Tuning a helical minibinder against a DUF2147 protein

The starting design is a 68-residue minibinder that lies with two helices against a DUF2147 domain-containing protein from Gammaproteobacteria. All structures and binding outcomes here come from prediction, not from experiment.

The target, possibly one domain of a longer protein: MKNLLVPFLILFSSWSYGQEYIGQWTVDRIAASAISNMSEDEANKFLSLAISYEDGKATVGTDTCSEVSYQTEMFNERDLHSYHRVFFSDLGIENLESVENIEIFCGGKPWRVFGSFVIQAGTKIFLSYSGYIYELAKKNT

The starting binder: IIEKIIEIVKQYIEVQKELFEEEARLIQLAKEGNKEEGEEAVAKIKALRKQSVTLVRQYDENMKILLA

Predicted starting complex, target first:
Amino acid sequence: MKNLLVPFLILFSSWSYGQEYIGQWTVDRIAASAISNMSEDEANKFLSLAISYEDGKATVGTDTCSEVSYQTEMFNERDLHSYHRVFFSDLGIENLESVENIEIFCGGKPWRVFGSFVIQAGTKIFLSYSGYIYELAKKNT
Amino acid sequence: IIEKIIEIVKQYIEVQKELFEEEARLIQLAKEGNKEEGEEAVAKIKALRKQSVTLVRQYDENMKILLA
Repeated sequence: MKNLLVPFLILFSSWSYGQEYIGQWTVDRIAASAISNMSEDEANKFLSLAISYEDGKATVGTDTCSEVSYQTEMFNERDLHSYHRVFFSDLGIENLESVENIEIFCGGKPWRVFGSFVIQAGTKIFLSYSGYIYELAKKNT
Repeated sequence: IIEKIIEIVKQYIEVQKELFEEEARLIQLAKEGNKEEGEEAVAKIKALRKQSVTLVRQYDENMKILLA
């Protein structure tokens, strides 16, 4: 009873990854593509867009949500391929066993903007939008 | 337990059929330039892909019980 709870709690906290997606970003490159509603030219228009993910608030370009929530789910490679149609090798993350799949809600409803589907792969942050996967770069501030 | 696994497989097959149909629809909508219905198709495809993730996990969970 007495000592078993402490080791159990420590083990559970070792499963937690930080919220590495929190911060200021720019859209750096297209990492992968699949079936899409956008042409390549349309997809390229999101490059260099500024993005901010904060506790309770998010901004994507000129779109702002002041009541944001993040729903996170751990994905292995099969989950990633089933949901985003990419393998770890497509994103250069073969060293990982899993990623965090993050869906962004505004006012309790799905936020239907660019940047509302996030993949956190260690310190690398990707976005999934309309069949394209973008990699984000940390903004120098 | 075997009956649950069979039902999961049936549901998975139905989801894959719907995905094939909706992906074909998206290709056609993109060719027509119908952006509004194309975005609805993209959203439906993503929902169906999420359902596929859930069904595969349920299959794995029930198979572990069967083989235990």

On binder helix 1, Glu23, Leu26 and Ile27 rest on the target's loop residue Ile35. Helix 2 begins beside the same loop, where binder Lys35 hydrogen-bonds to target Asn37 and pairs with target Glu42. Farther along, binder Lys46, Arg49 and Lys50 lie against target Tyr83. The helix then reaches a charged patch, where binder Arg57 forms salt bridges with target Glu73 and Asp79, and binder Asp60 with target Arg78.

At each step a script edits the binder, and the result is compared with the incumbent, the best design so far.

1. Q16K with K46Q leaves the ranking about where it was, and the starting design stays. Binder Gln46 lies against target Tyr83 and Phe117 as the lysine did, but lacks its hydrogen bond to Ser128. Binder Lys16 brings a positive charge near target Arg85. Neither the lost bond nor the possible repulsion shows up as a net cost.

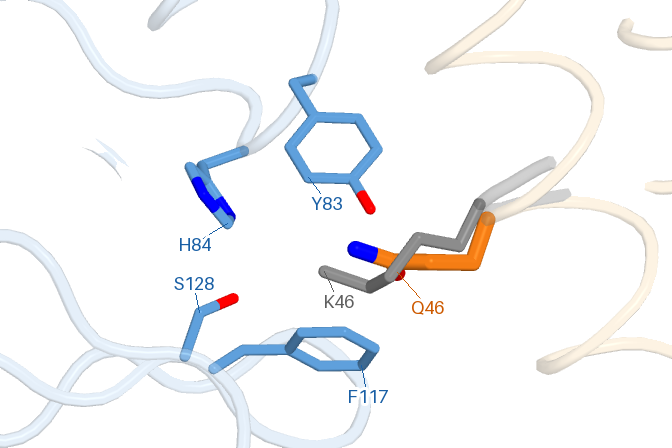
K46Q beside target Tyr83, Phe117 and Ser128, with the old side chain gray, the new one orange and the target's residues blue. Each close-up shows one of several predicted models, with close polar atoms joined by dashes; the text counts only contacts that most of the models share.

2. K46I with R57M ranks lower. The variant cannot be placed on the target with confidence, so there are no new contacts to read. Methionine lacks the charge that binder Arg57 offers target Glu73 and Asp79, as well as its means of hydrogen-bonding to the Met74 backbone. That is a plausible cause, though Ile46 may contribute.

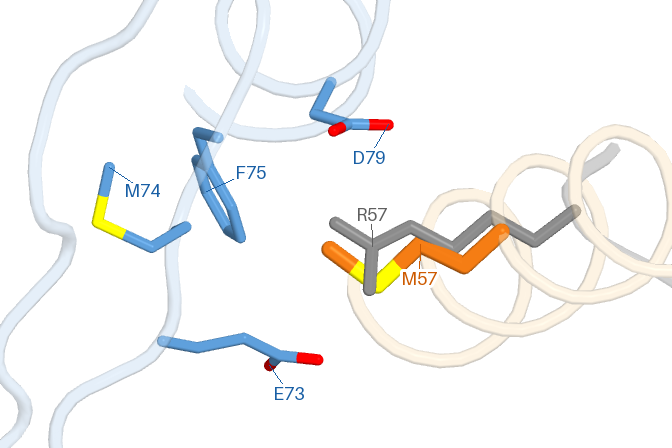
R57M with target Glu73, Met74, Phe75 and Asp79.

3. K46Y with V53I is predicted to be helpful, and both edits enter the incumbent. Binder Tyr46 lies on target Tyr83 and hydrogen-bonds to Ser128 and the Gly131 backbone. Binder Ile53, one carbon larger than valine, reaches beyond target Asp79 and Ser82 to the rings of Phe75 and Tyr83. Binder Arg49 also gains a hydrogen bond to the target's Tyr83 backbone. Fuller packing around these aromatic rings may explain the gain.

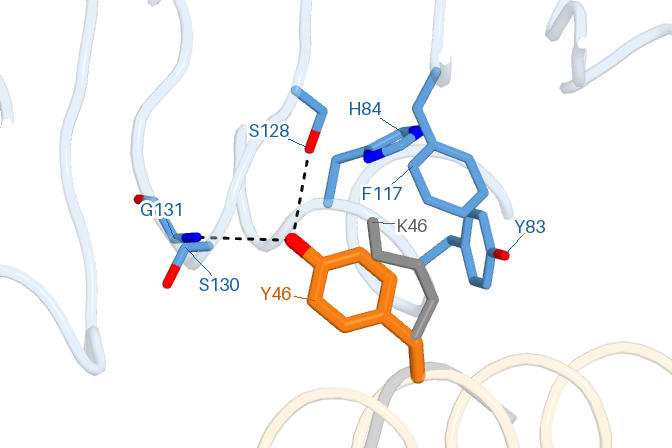
K46Y among target Tyr83, Phe117, Ser128 and Gly131.

4. With G38S and K50S, computed binding goes down. Binder Ser38 packs and hydrogen-bonds with target Asn37, which glycine only grazed. Binder Ser50 still touches target Tyr83, but a short, neutral side chain cannot keep the lysine's salt bridges to Glu73 and Glu103. The lost charge pairing seems to outweigh the new contact.

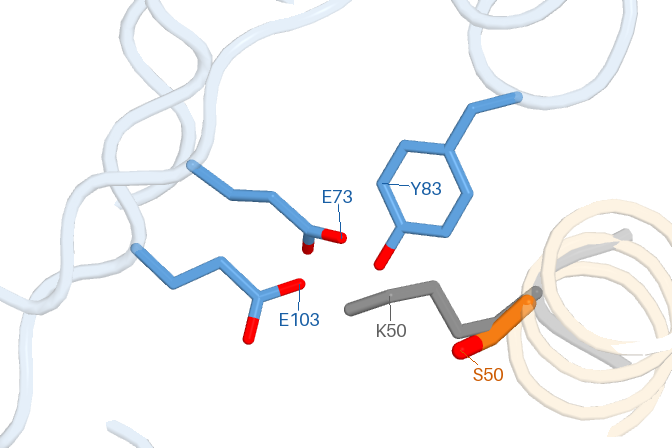
K50S with target Glu73, Tyr83 and Glu103.

5. The calculation disfavors R57P with D60T. Neither new residue keeps a steady hold on the target, so binder position 57 gives up target Glu73, Asp79 and Met74, and position 60 gives up Arg78. Proline also lacks the backbone NH that a helix needs, and may distort this end of the binder.

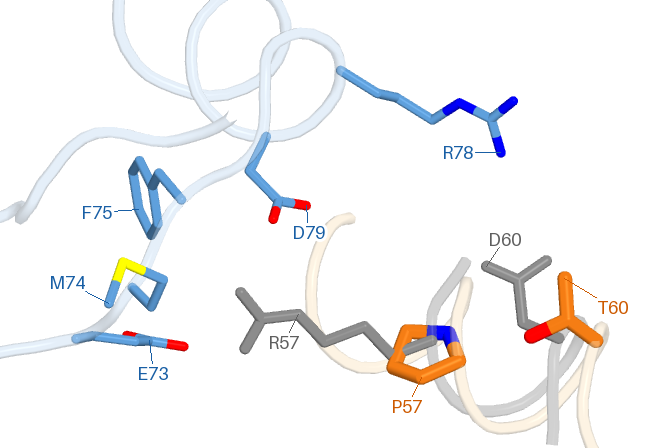
R57P and D60T with target Glu73, Met74, Arg78 and Asp79.

6. A30N with R57Q ranks worse. No reliable binding arrangement emerges. Binder Ala30 only brushed target Ser36, whereas Arg57 was engaged with the acidic patch. Glutamine can donate hydrogen bonds but carries no charge, so polarity alone may be insufficient there, although an effect of Asn30 cannot be excluded.

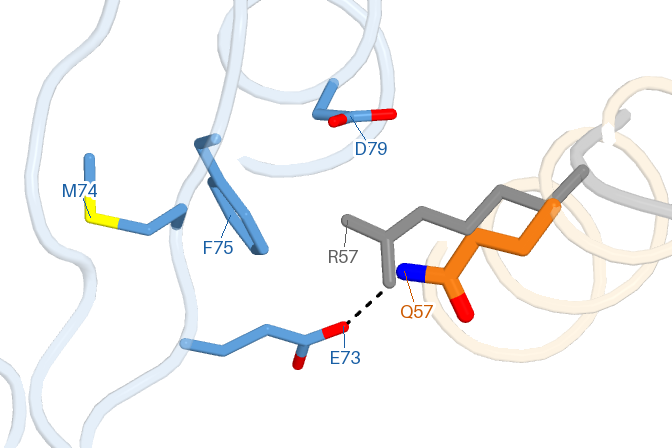
R57Q near target Glu73, Met74 and Asp79.

7. A47K with D60E is predicted to be harmless but no improvement, and is not kept. Binder position 47 has no lasting target contact as either alanine or lysine. Binder Glu60 preserves the salt bridge to target Arg78, which suggests that this pairing tolerates an acid of either length.

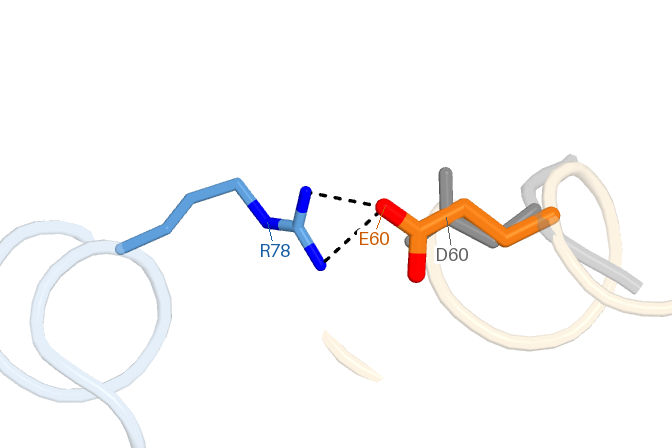
D60E beside target Arg78.

8. A30V with V56R ranks far higher and becomes the incumbent. Binder Val56 simply rested on target Arg78. Arg56 keeps that packing despite the like charges, and adds a salt bridge to target Asp79 and a hydrogen bond to Ser82. Binder Val30 only skims target Ser36 and Asn37. Elsewhere, binder Glu39 gains a hydrogen bond to target Asn37, while binder Tyr46 loses target Ser128 and binder Lys50 loses target Glu103. The arginine's reach is the most visible explanation, but the two edits are not separated.

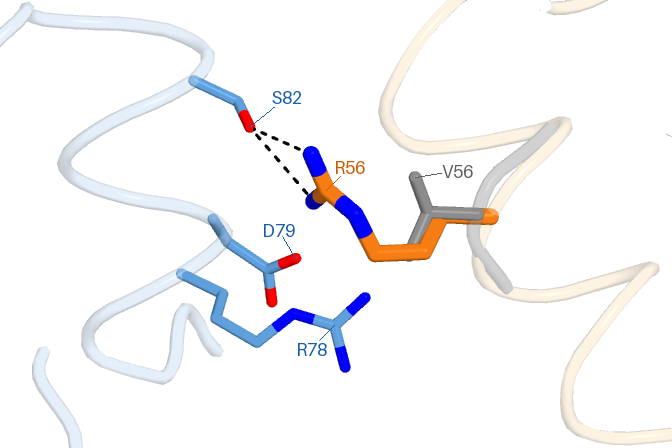
V56R with target Arg78, Asp79 and Ser82.

9. Computed binding falls sharply with K35A and E39M. Binder Lys35 and Glu39 both hydrogen-bonded to target Asn37, and the lysine also paired with target Glu42. Now Ala35 has no steady contact, Met39 just grazes target Tyr129, and binder Glu23 leaves target Ile35. Binder Val30 and Tyr46 pick up some contacts, but these apparently cannot replace the polar hold on the loop.

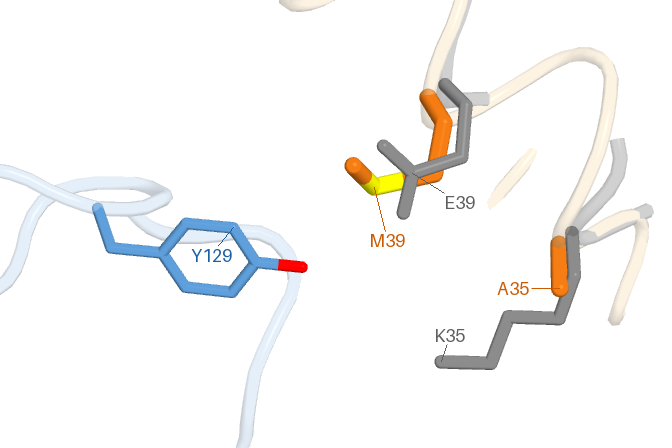
K35A and E39M with target Tyr129, the old binder laid onto the new pose.

10. V30A with Y46Q is strongly disfavored by the calculation. Binder Gln46 touches target Phe117 in place of the tyrosine's contacts with Tyr83 and Gly131, and Ala30 no longer brushes target Asn37. Binder Glu23 loses a salt bridge to target Arg85, and binder Glu39 its bond to target Asn37. Since glutamine at 46 was tolerated in step 1, either the comparison with tyrosine matters or Val30 does more than its light contacts suggest.

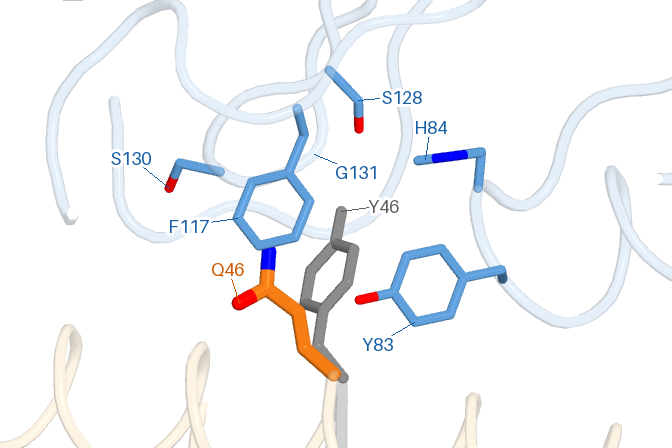
Y46Q among target Tyr83, Phe117, Ser128 and Gly131.

11. L26M with I53V ranks much lower. Binder Val53 falls short of target Phe75 and Tyr83, undoing packing gained in step 3. Binder Met26 adds contact with target Ser36, and binder Val30 and Val42 settle against target Asn37, but binder Lys35 and Glu39 lose their hydrogen bonds to it. Both the thinner aromatic packing and the altered grip on the loop could be responsible.

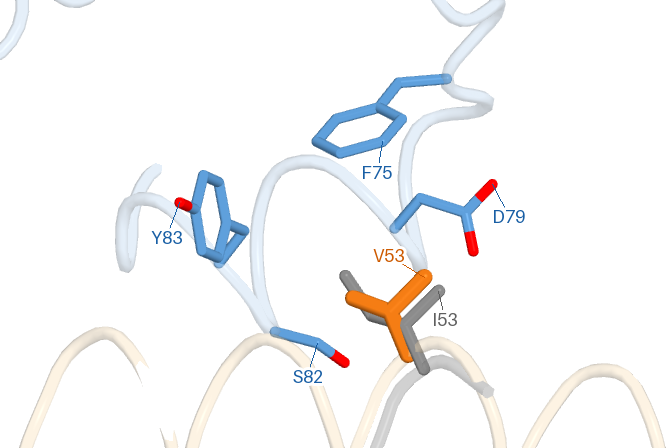
I53V with target Phe75, Asp79, Ser82 and Tyr83.

12. E39N with R57L is predicted to be very harmful. Binder Asn39 maintains the hydrogen bond to target Asn37, but Leu57 merely skims target Glu73, with no bonds to the acids or to Met74. Binder Glu23 also slips off target Ile35, and binder Lys50 regaining target Glu103 does not compensate. The missing arginine is the likelier cause.

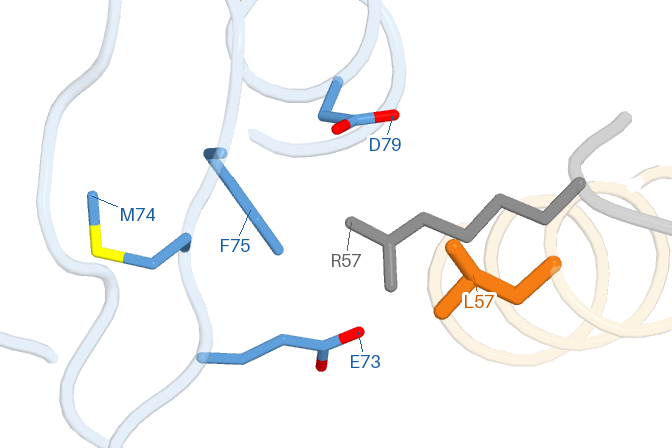
R57L facing target Glu73, Met74 and Asp79.

13. L19V with K50R makes no clear difference to the ranking, so the incumbent stands. Binder position 19 remains on the fringe of target Arg85. Binder Arg50 gives up the lysine's packing on target Tyr83 but keeps the salt bridge to Glu73. Set beside step 4, this suggests that charge matters more here than touching the ring.

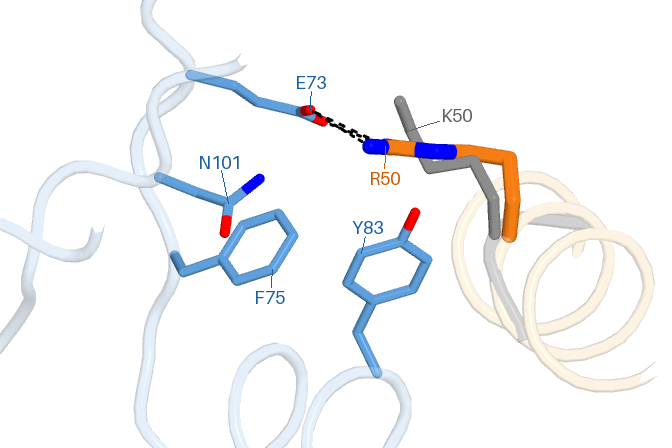
K50R with target Glu73, Phe75 and Tyr83.

14. I27V with R56W ranks about level with the incumbent and is set aside. Binder Val27 still covers target Ile35. Binder Trp56 lies against target Arg78 without the arginine's bonds to Asp79 and Ser82, while binder Tyr12 gains a hydrogen bond to target Arg78. An aromatic ring suits a neighboring cation and removes the like-charge repulsion, which may offset the losses. The salt bridge from position 56 thus appears replaceable.

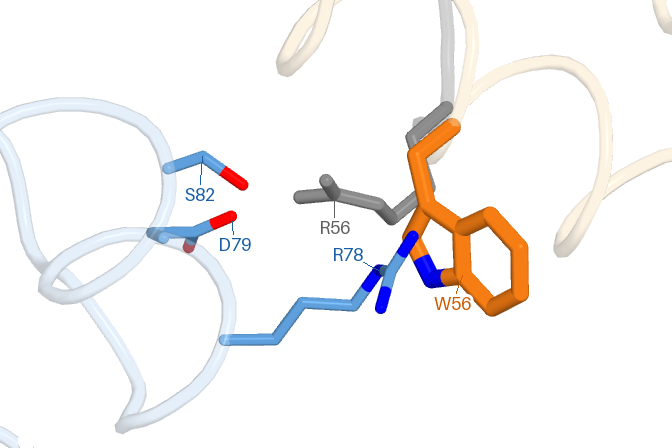
R56W with target Arg78, Asp79 and Ser82.

15. Computed binding goes up with L19I and Y46M, and the pair is carried forward. Binder Met46 keeps the packing on target Tyr83 without the hydrogen bond to Gly131, and Ile19 loses even the leucine's faint touch on target Arg85. Binder Lys50 regains target Glu103, while binder Glu39 lets go of target Asn37. Flexible methionine may fit the ring more comfortably, but the contacts do not clearly explain the gain.

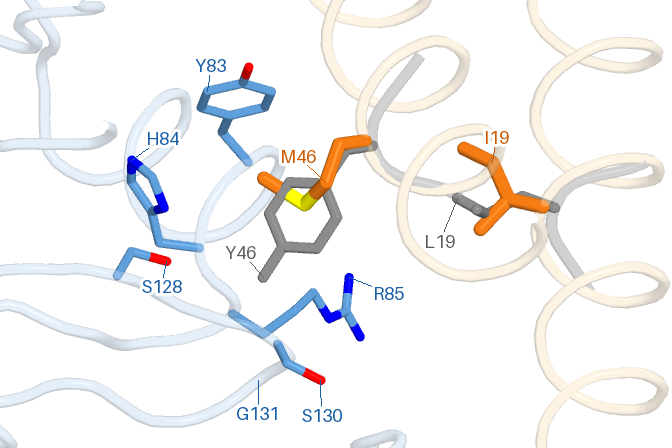
Y46M and L19I with target Tyr83, Arg85 and Gly131.

16. V42A with K50L ranks far worse. Binder Leu50 packs on target Tyr83 but cannot pair with Glu103. Binder Ala42 loses the valine's slight contact with target Asn37 and Ser130, and binder Glu23 comes away from target Ile35. As with serine, a neutral residue at 50 accompanies a decline, again pointing to the charge.

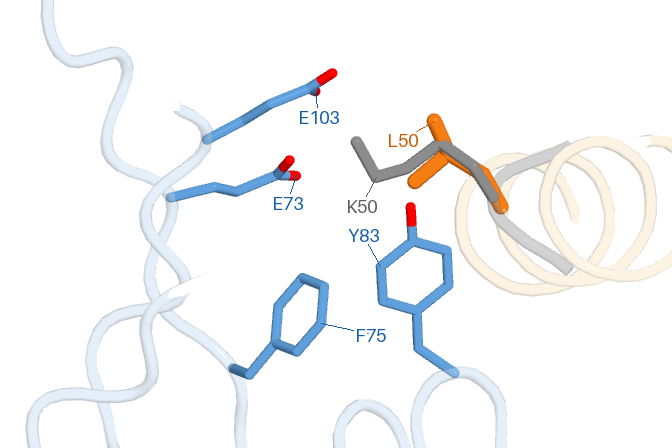
K50L with target Glu73, Tyr83 and Glu103.

17. M46Q with R56L brings a large drop in computed binding. Binder Gln46 still touches target Tyr83 and adds Phe117. Binder Leu56 rests on target Arg78 but makes no bond to Asp79 or Ser82. Tryptophan lost those bonds without a net penalty, so their absence is not a full explanation. Leucine may lack the ring's compensating attraction, or polar glutamine may be a poorer partner for target Tyr83 than methionine.

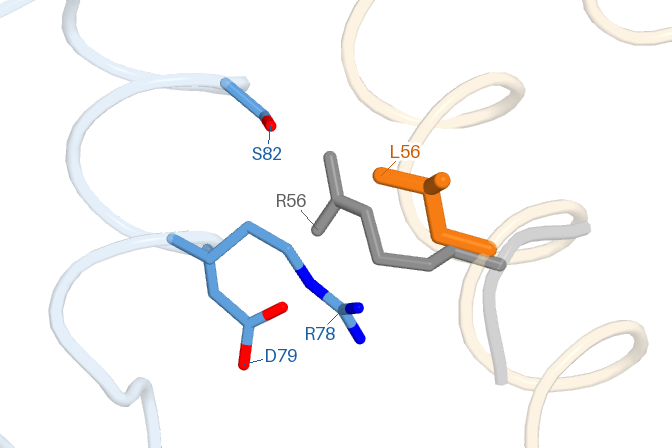
R56L beside target Arg78, Asp79 and Ser82.

18. The calculation heavily disfavors E23R with R57A. It leaves the binder's placement uncertain. Alanine is too short and nonpolar to reproduce the bonds that binder Arg57 makes with target Glu73, Asp79 and Met74. The other edit reverses the charge of a binder residue that rests on target Ile35 and has also paired with Arg85, so both may contribute.

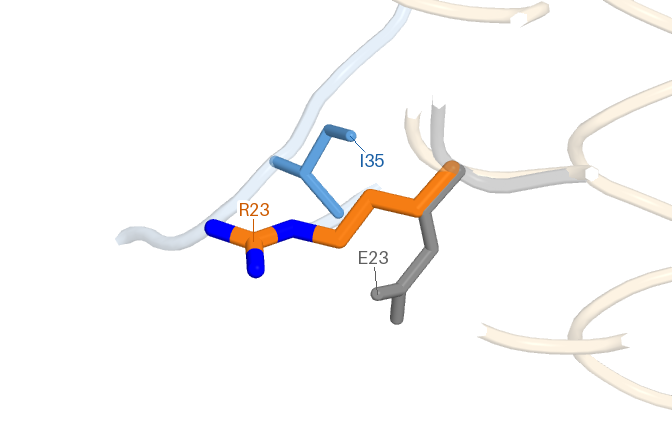
E23R beside target Ile35, the variant laid onto the earlier design's pose.

19. G38N with R57I ranks far below the incumbent. The prediction settles on no trustworthy complex. Asparagine adds bulk where binder Gly38 lightly met target Asn37, and isoleucine offers only hydrocarbon to the target's acids. Every replacement of binder Arg57 has ranked lower, each with a different companion edit, which makes the arginine's loss the likely common cause.

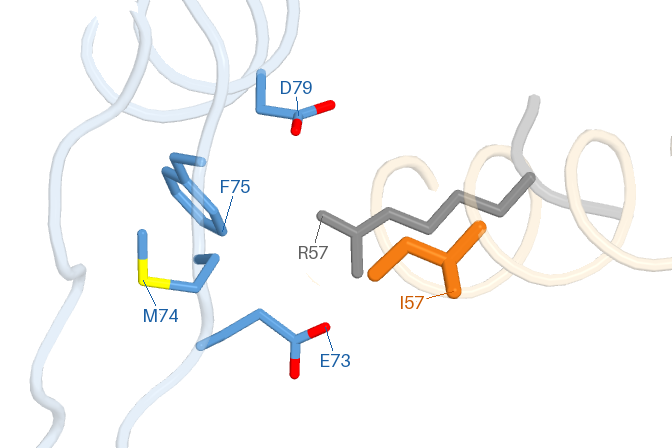
R57I with target Glu73, Met74, Phe75 and Asp79.

The best design is the incumbent from step 15, which carries L19I, A30V, K46M, V53I and V56R. It ranks far above the start, and its interface is predicted with confidence.

Its sequence: IIEKIIEIVKQYIEVQKEIFEEEARLIQLVKEGNKEEGEEAVAKIMALRKQSITLRRQYDENMKILLA

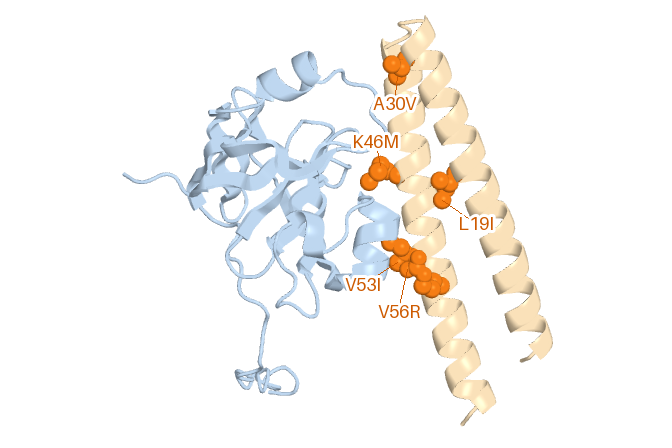
The whole final complex, target pale blue and binder pale orange, with side chains that differ from the start as orange spheres.

What does this target want from a binder? Because the edits came in pairs, the answer is an inference from patterns. The predictions most consistently favor positive charge facing the target's acids: arginine at binder position 57 for target Glu73, Asp79 and the Met74 backbone, and lysine or arginine at 50 for target Glu73 or Glu103. Around target Phe75 and Tyr83, they favor isoleucine at binder position 53 and methionine at 46, with tyrosine also serving there. Next to target Arg78, binder position 56 does well with arginine or tryptophan.

At the target loop, the favored designs keep binder Glu23, Leu26 and a branched hydrophobic residue at 27 against target Ile35, with binder Val30 nearby and binder Lys35 bonded to target Asn37 and Glu42. The predictions argue against neutral residues at binder positions 50 and 57, proline in the contact helix, and stripping the polar groups from 35 and 39 together. More tentatively, they disfavor shrinking Ile53, putting leucine at 56, or trading a methionine or tyrosine at 46 for glutamine.